# Tuning a helical minibinder against a cupin

A tyrosine on one strand of the target sits at the center of this site, offering a ring to pack against and a hydroxyl for hydrogen bonds. The target is a cupin type-2 domain-containing protein from Pseudomonadota, and the binder is an 89-residue minibinder. All structures and binding changes here come from computation, not from lab measurements.

Target: MNTPREVLKAADIAAMEPDHSVHPLNENAVRLKRSLGDATGLTQLGFHLMTLMPGHESTEYHRHLYAEECVYVLSGTGEAIVGGQTHAIGPGDFMGFPRGGAAHTMLNTGALPLVYLVAGDRPEHDVCDYPKLGKRLYKAGADKVFVDLGTAPA

Starting binder: MTQKEIMIDLLEYFASYANAYAKDKDSKELEFILKIQGRILISWTKDWGYPKEHEVAEKIYAAVVNKDFKAIKKYAKVLKELIEELKKQ

In silico complex, binder last:
């Protein structure tokens, strides 16, 4: 009948229309997102049920310099690229990405959807490096400035 | 890159942006960058045990907040000297 805001039943989650998004810096990072955290009123912690279709990536290869993220794989298989090294991933695998740690992304190399939980804090300010692109993003809330790296200050 | 290497890179950009801001005092973009990067560096240098760099980062950050461009320029120079010493370790 009435489900409390804090509790989402599996049927409710299955009925959620996922947000379809493409990463602004990587056209192959096509994600289907159900934000379980937003649906239950979380504001300081992100918690999302994610689906990557075969051949798609989770993000552009990046690291956060303030925020931390983690991933828990529910179903499907793929590869995680972490610090330039490739790791096979599948159901039950966990990855934690501390602030200033190795850059990372995931790729669905399987034939089935790769389904995972991603969680992370939502600091008011953060810095993200995109090493393959030579870019650095400075964020404060909705405000963003991209900087091209490789013209290092003297 | 190691964490130390990333921190050195951030410190170098911080010093350079601080100098640039002292020369372009109306830049909202440089002010934005410096406030965010300063907070990162203050946290990192505290948590990872770089007390000299921590102290200077705090001084640059406070100077940016207060628009004290003389202090910004002074401490950016101090930071550059600290960075060169850090690279030798």
């Amino acid at each position: 009948m009435n489900t409390p805001r804090e509790v989402l039943k599996a049927a409710d989650i299955a009925a959620m229309e996922p947000d379809h998004s493409v990463h602004p810096l990587n056209e192959n990072a096509v994600r289907l997102k159900r934000s379980l955290g937003d649906a239950t009123g979380l504001t300081q912690l992100g918690f999302h049920l994610m689906t990557l279709m075969p051949g798609h990536e989770s993000t552009e290869y990046h690291r956060h310099l303030y925020a931390e993220e983690c991933v828990y794989v529910l179903s499907g298989t793929g590869e995680a690229i972490v610090g330039g090294q490739t790791h096979a991933i599948g159901p039950g695998d966990f990855m934690g990405f501390p602030r200033g740690g190795a850059a990372h992304t995931m790729l669905n190399t399987g034939a089935l959807p790769l389904v995972y939980l991603v969680a992370g804090d939502r600091p008011e300010h953060d810095v993200c490096d995109y090493p393959k692109l030579g870019k650095r993003l400075y964020k404060a809330g909705a405000d963003k400035v991209f900087v091209d790296l490789g013209t290092a200050p003297a | 890159m190691t964490q130390k290497e990333i921190m050195i890179d951030l410190l170098e950009y911080f010093a350079s942006y601080a100098n640039a801001y002292a020369k372009d005092k109306d830049s909202k973009e440089l002010e934005f960058i410096l406030k965010i990067q300063g907070r990162i560096l203050i946290s990192w240098t505290k948590d990872w045990g770089y007390p000299k760099e921590h102290e200077v980062a705090e001084k640059i950050y406070a100077a940016v907040v207060n628009k004290d461009f003389k202090a910004i320029k002074k401490y950016a120079k101090v930071l550059k000297e600290l960075i060169e010493e850090l690279k030798k370790q």

That tyrosine is Y138. At the start, the binder's second helix meets it with F32, I33, I36 and Q37, while the first helix reaches target R63, L65, R136, L149 and G150.

1. Suppose someone swaps in L10->D/Y17->M. Is that an upgrade for binding? No, the prediction is a large downgrade. On the first helix, L10 packs against target L65, and Y17 grazes Y138 and V147. The variant has no reliable pose. A charged aspartate beside a leucine is a plausible problem, but the two substitutions cannot be separated.

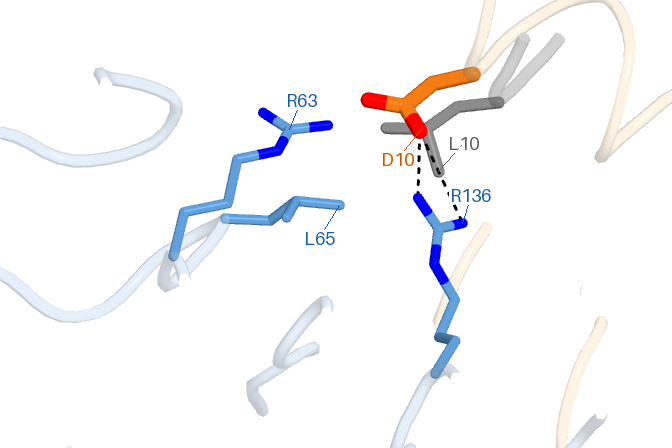
L10->D near target R63, L65 and R136, with the old side chain in gray, the new one in orange and target residues in blue. Each close-up shows one of several predicted models, with close polar atoms joined by dashes; the text follows the consensus of the predictions, so the two can differ.

2. Would the Y17->A/D47->Y variant be a stronger or a weaker candidate? Much weaker, the model suggests. Alanine trims away a lightly contacting ring, and tyrosine removes the charge behind D47's salt bridge to target R99. Either loss could matter, and no dependable pose emerges to show which.

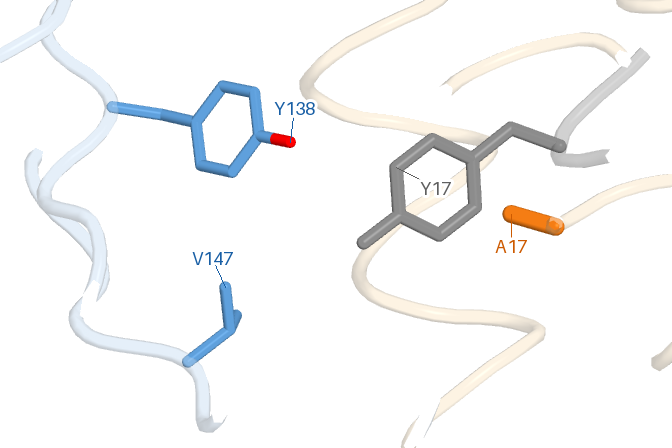
Y17->A near target Y138 and V147.

3. After Y13->W, does predicted binding go down? Yes, it does. Y13 packs on target L149 and hydrogen bonds to the G150 backbone. Tryptophan keeps L149 and adds A152 and P153, but loses the hydrogen bond. Elsewhere, W44 loses its bond to the target's L65 backbone, while the I40 backbone gains one to Y66. Extra bulk at 13 apparently does not pay for the lost polar contact.

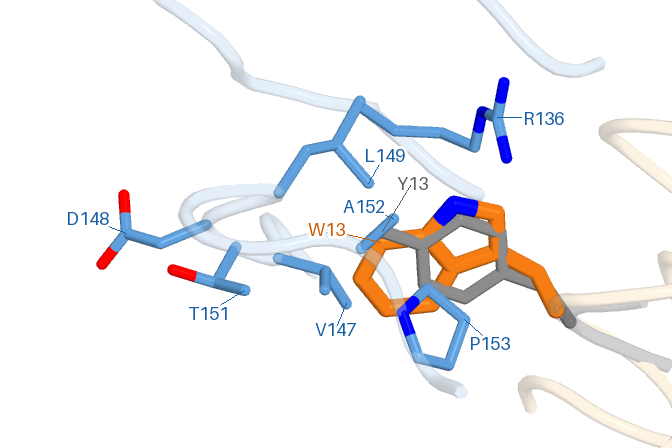
Y13->W near target L149, A152 and P153.

4. Say we put in E12->F. Is that an upgrade? No, in the model it is more of a wash. E12 has no steady partner, and phenylalanine only brushes target A152. Binder Y17 and A20 pick up P153 and W44 picks up R99, while I36 loses A140. Position 12 seems too peripheral for a ring to help.

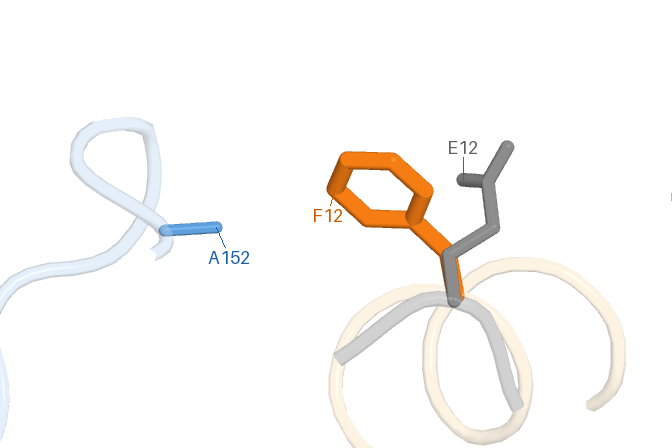
E12->F near target A152.

5. Does R39->G make a stronger or a weaker candidate? Weaker, by the prediction. From the second helix, R39 both packs on and hydrogen bonds to target H125. Glycine does neither and barely reaches Y66, and I36 loses A140 too. The missing side chain is the likely cost, and glycine also tends to destabilize helices.

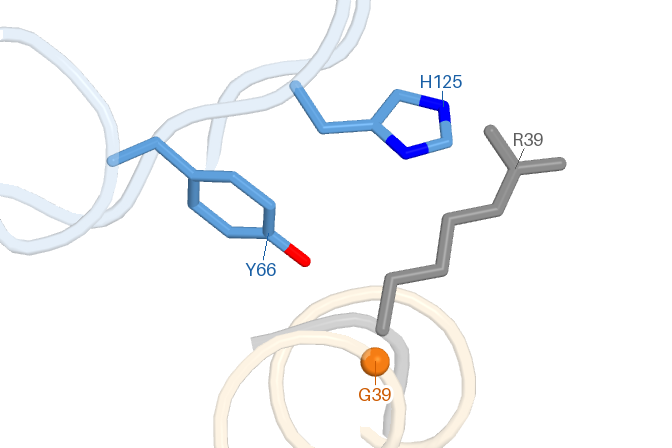
R39->G near target Y66 and H125.

6. With F32->Y/I40->W, is binding expected to drop? Yes, it drops. F32 lies across target Y138, K139, A140, D143 and V145, of which tyrosine keeps only V145. Position 40 goes from Y66 and V127 to H125 and V127. The binder shifts, gaining contacts with G100 and R136 but losing those of I6 with R63, L10 with L65 and E29 with V145. The larger side chains may not fit the original pose, though neither is tested alone.

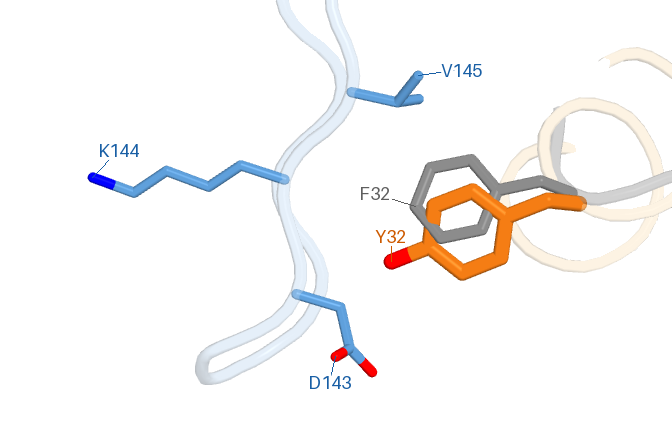
F32->Y near target D143, K144 and V145, with the old binder laid onto the new pose.

7. Suppose we try Y13->E/Y17->F. Would that be an upgrade? Yes, a large predicted upgrade. Position 13 leaves target L149 and G150, and the glutamate forms a salt bridge with R136 while hydrogen bonding to and packing on Y138. F17 packs on V147 and A152, where tyrosine made only glancing contact with Y138 and V147. An acid suits the arginine and the tyrosine hydroxyl, and a plain ring suits the nonpolar pair, so both may contribute.

The binder also shifts. I6 moves from target R63 to L65, L10 gains V127, and M1 forms a backbone hydrogen bond with G100, while E29 leaves V145 and F32 leaves Y138. Both substitutions carry forward in the best design so far.

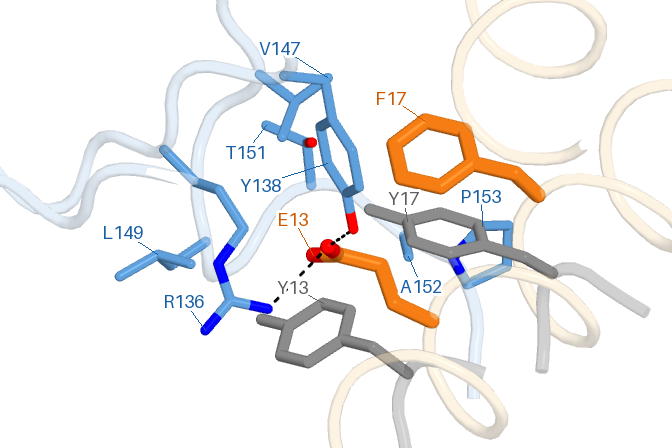
Y13->E/Y17->F near target R136, Y138, V147 and A152.

8. Would F17->N/R39->Q be a stronger or a weaker candidate? Far weaker, according to the model. Asparagine holds none of F17's packing on target V147 and A152. In the current pose, R39 makes a salt bridge with D143 and a hydrogen bond to the A140 backbone, whereas glutamine merely packs on A140. A hydrophobic contact and a charge pair vanish together, so their shares of the loss are unknown.

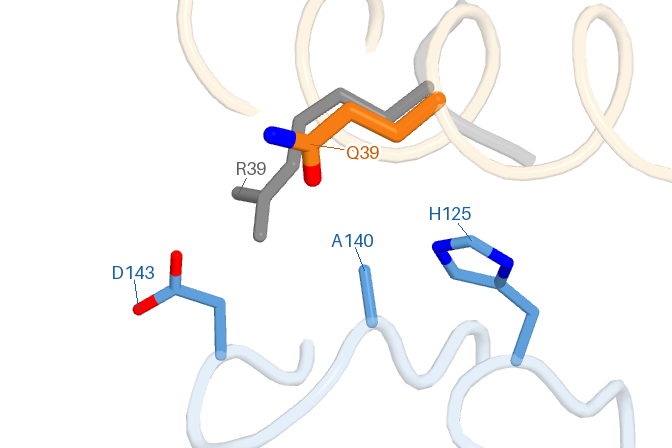
R39->Q near target H125, A140 and D143.

9. After E13->Q/I40->L, does computed binding fall? Yes, steeply. Glutamine still hydrogen bonds to target R136 and Y138 but cannot form a salt bridge. I40 packs on H125, V127 and Y138, while leucine sits over by L65 and Y66. The binder shifts, regaining some starting contacts but losing those of M1 with G100, I6 with L65 and L10 with V127. Charge at 13, shape at 40, or both may hold the preferred pose.

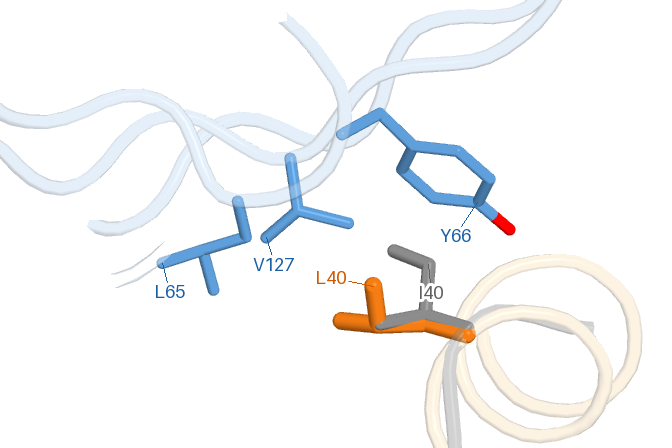
I40->L near target L65, Y66 and V127, with the old binder laid onto the new pose.

10. What if someone swaps in I36->A/W44->H: is that an upgrade? No, it is a large modelled downgrade. I36 covers target Y138, D143, K144 and V145, and alanine reaches only V145. W44 covers Y66, H125, D126 and V127, and histidine keeps only Y66. Binder Q37 and R39 also lose their hydrogen bonds to Y138 and A140. Together, the smaller side chains probably leave the second helix underpacked.

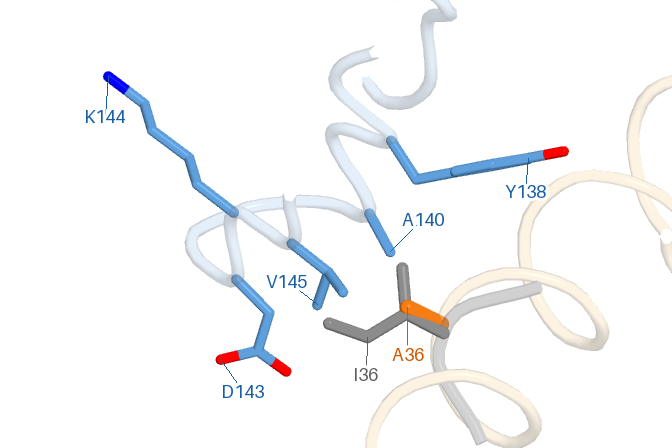
I36->A near target Y138, D143, K144 and V145.

11. Is I36->V/I40->E a stronger or a weaker candidate? Much weaker, the prediction says. Both isoleucines pack on target Y138, and the variant has no trustworthy pose. Burying a glutamate against Y138 and V127 could be costly, although the shorter valine may contribute as well.

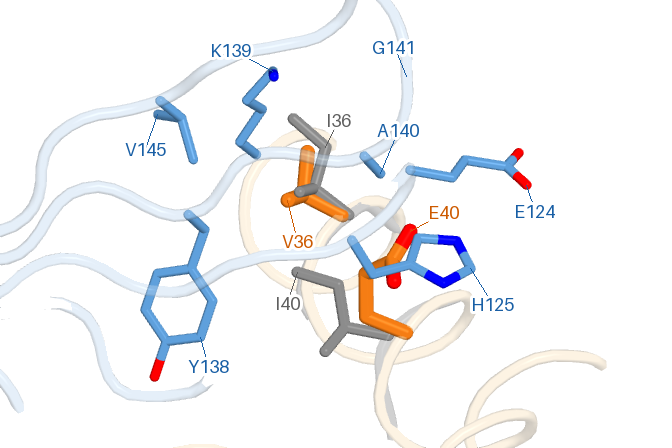
I36->V/I40->E near target H125, Y138 and V145, with the variant laid onto the earlier design's pose.

12. Does I40->Y lower predicted binding? Yes, by a wide margin. This substitution alone leaves the model unable to place the binder with confidence. The space among target H125, V127 and Y138 seems to suit a compact, branched hydrophobe, which fits the setbacks in variants carrying tryptophan, leucine or glutamate there.

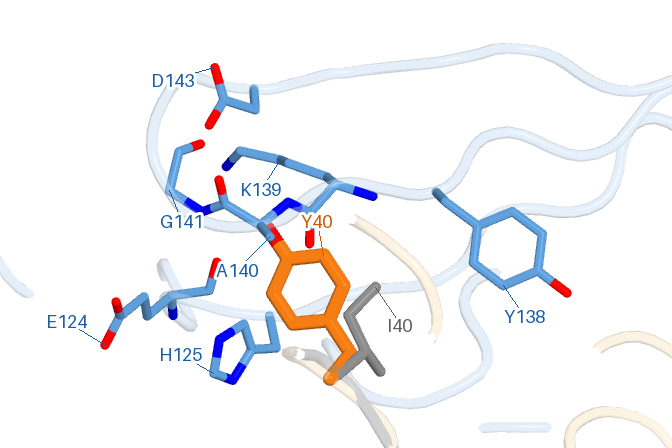
I40->Y near target H125, Y138 and K139, with the variant laid onto the earlier design's pose.

13. Imagine making M1->D/R39->H. Is that an upgrade? No, a large downgrade is predicted. M1, at the binder's N-terminus, packs on target R63 and bonds to G100 through its backbone. Histidine at 39 is shorter than arginine and mostly uncharged, so it is unlikely to keep the D143 salt bridge. With no reliable pose and two substitutions, the cause stays open.

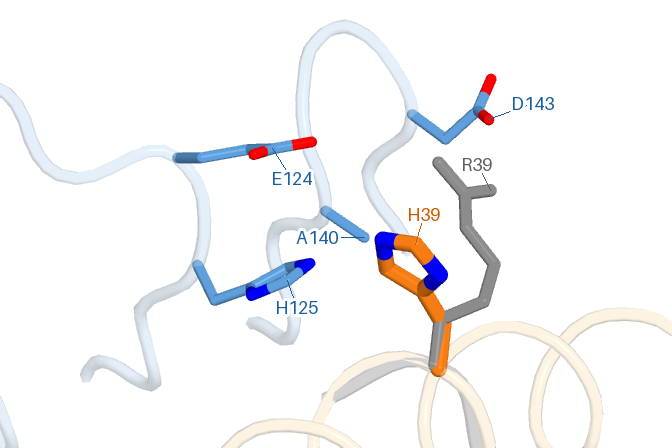
R39->H near target H125, A140 and D143, with the variant laid onto the earlier design's pose.

14. Would W44->F give a stronger or a weaker candidate? Stronger, the model suggests. Phenylalanine packs on the same target residues as tryptophan: Y66, H125, D126 and V127. Nearby, binder S43 gains packing and a hydrogen bond with H125, and D47 gains a hydrogen bond to Y66. The smaller ring may let this end of the helix settle while still filling the site. F44 joins the best design so far.

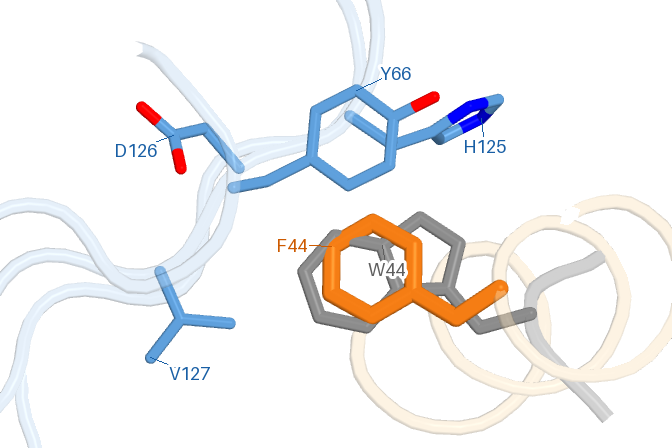
W44->F near target Y66, H125, D126 and V127.

15. After F44->A, is binding predicted to go down? Yes, it goes down. Of the ring's contacts, only a faint touch on target Y66 survives. S43 loses H125 and L10 loses L65, though I6 gains R99. Alanine appears too small to fill this site.

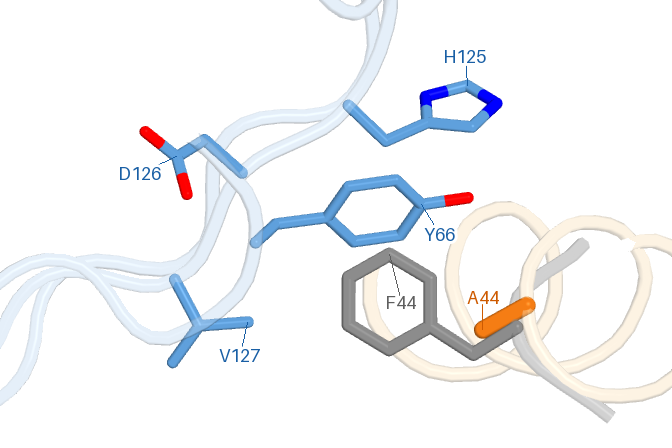
F44->A near target Y66, H125, D126 and V127.

16. Suppose someone swaps in S16->T. Is that an upgrade? No, computed binding is about level. Neither side chain at this first-helix position makes steady contact with the target, so the added methyl presumably has nothing to pack against. Serine stays.

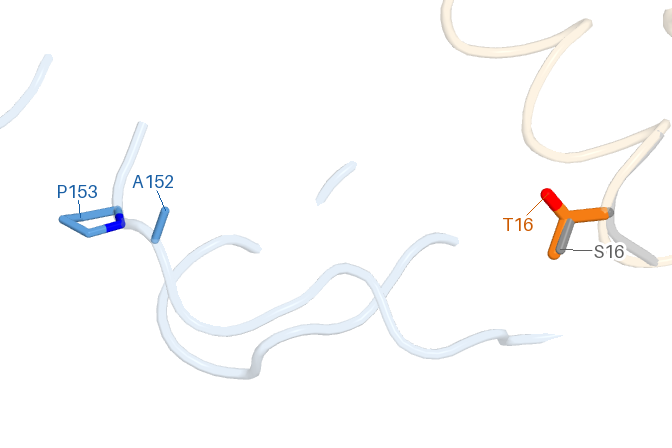
S16->T near target A152 and P153.

The best design overall is the one from trial 14, carrying Y13->E/Y17->F/W44->F. It is predicted to bind far better than the start, with a confidently modelled interface.

Final binder: MTQKEIMIDLLEEFASFANAYAKDKDSKELEFILKIQGRILISFTKDWGYPKEHEVAEKIYAAVVNKDFKAIKKYAKVLKELIEELKKQ

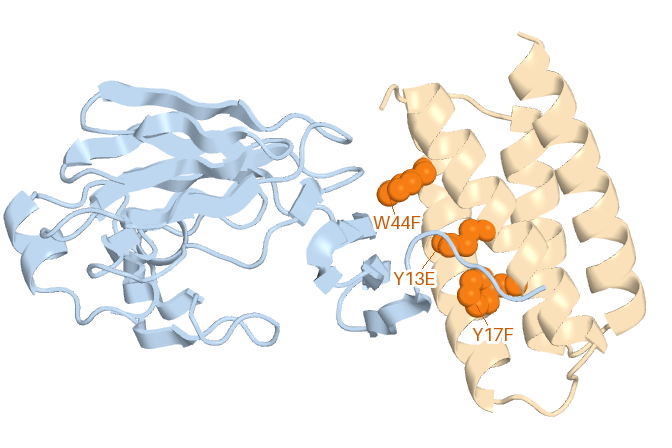
The whole final complex, with the target in pale blue, the binder in pale orange and side chains that differ from the start as orange spheres.

So what does this target want? The predictions favor surrounding its Y138 with hydrophobic side chains at binder positions 10, 36 and 40, plus hydrogen bonds from E13 and Q37. They favor a charge pair on either side: glutamate at 13, alongside D9, for target R136, and arginine at 39 for D143. Phenylalanine at 17 suits V147, though its benefit is seen only together with E13. Position 40 does best as isoleucine, and 44 as phenylalanine, a ring that covers Y66, H125, D126 and V127.

The predictions disfavor tyrosine at 40, glycine at 39 and alanine at 44, each tested alone, as well as tryptophan in place of the original Y13. Paired substitutions also caution against acids at 10 or 40, a polar residue at 17, smaller side chains at 36 and removing the charge at 13. The substitutions tried at the peripheral positions 12 and 16 make little predicted difference.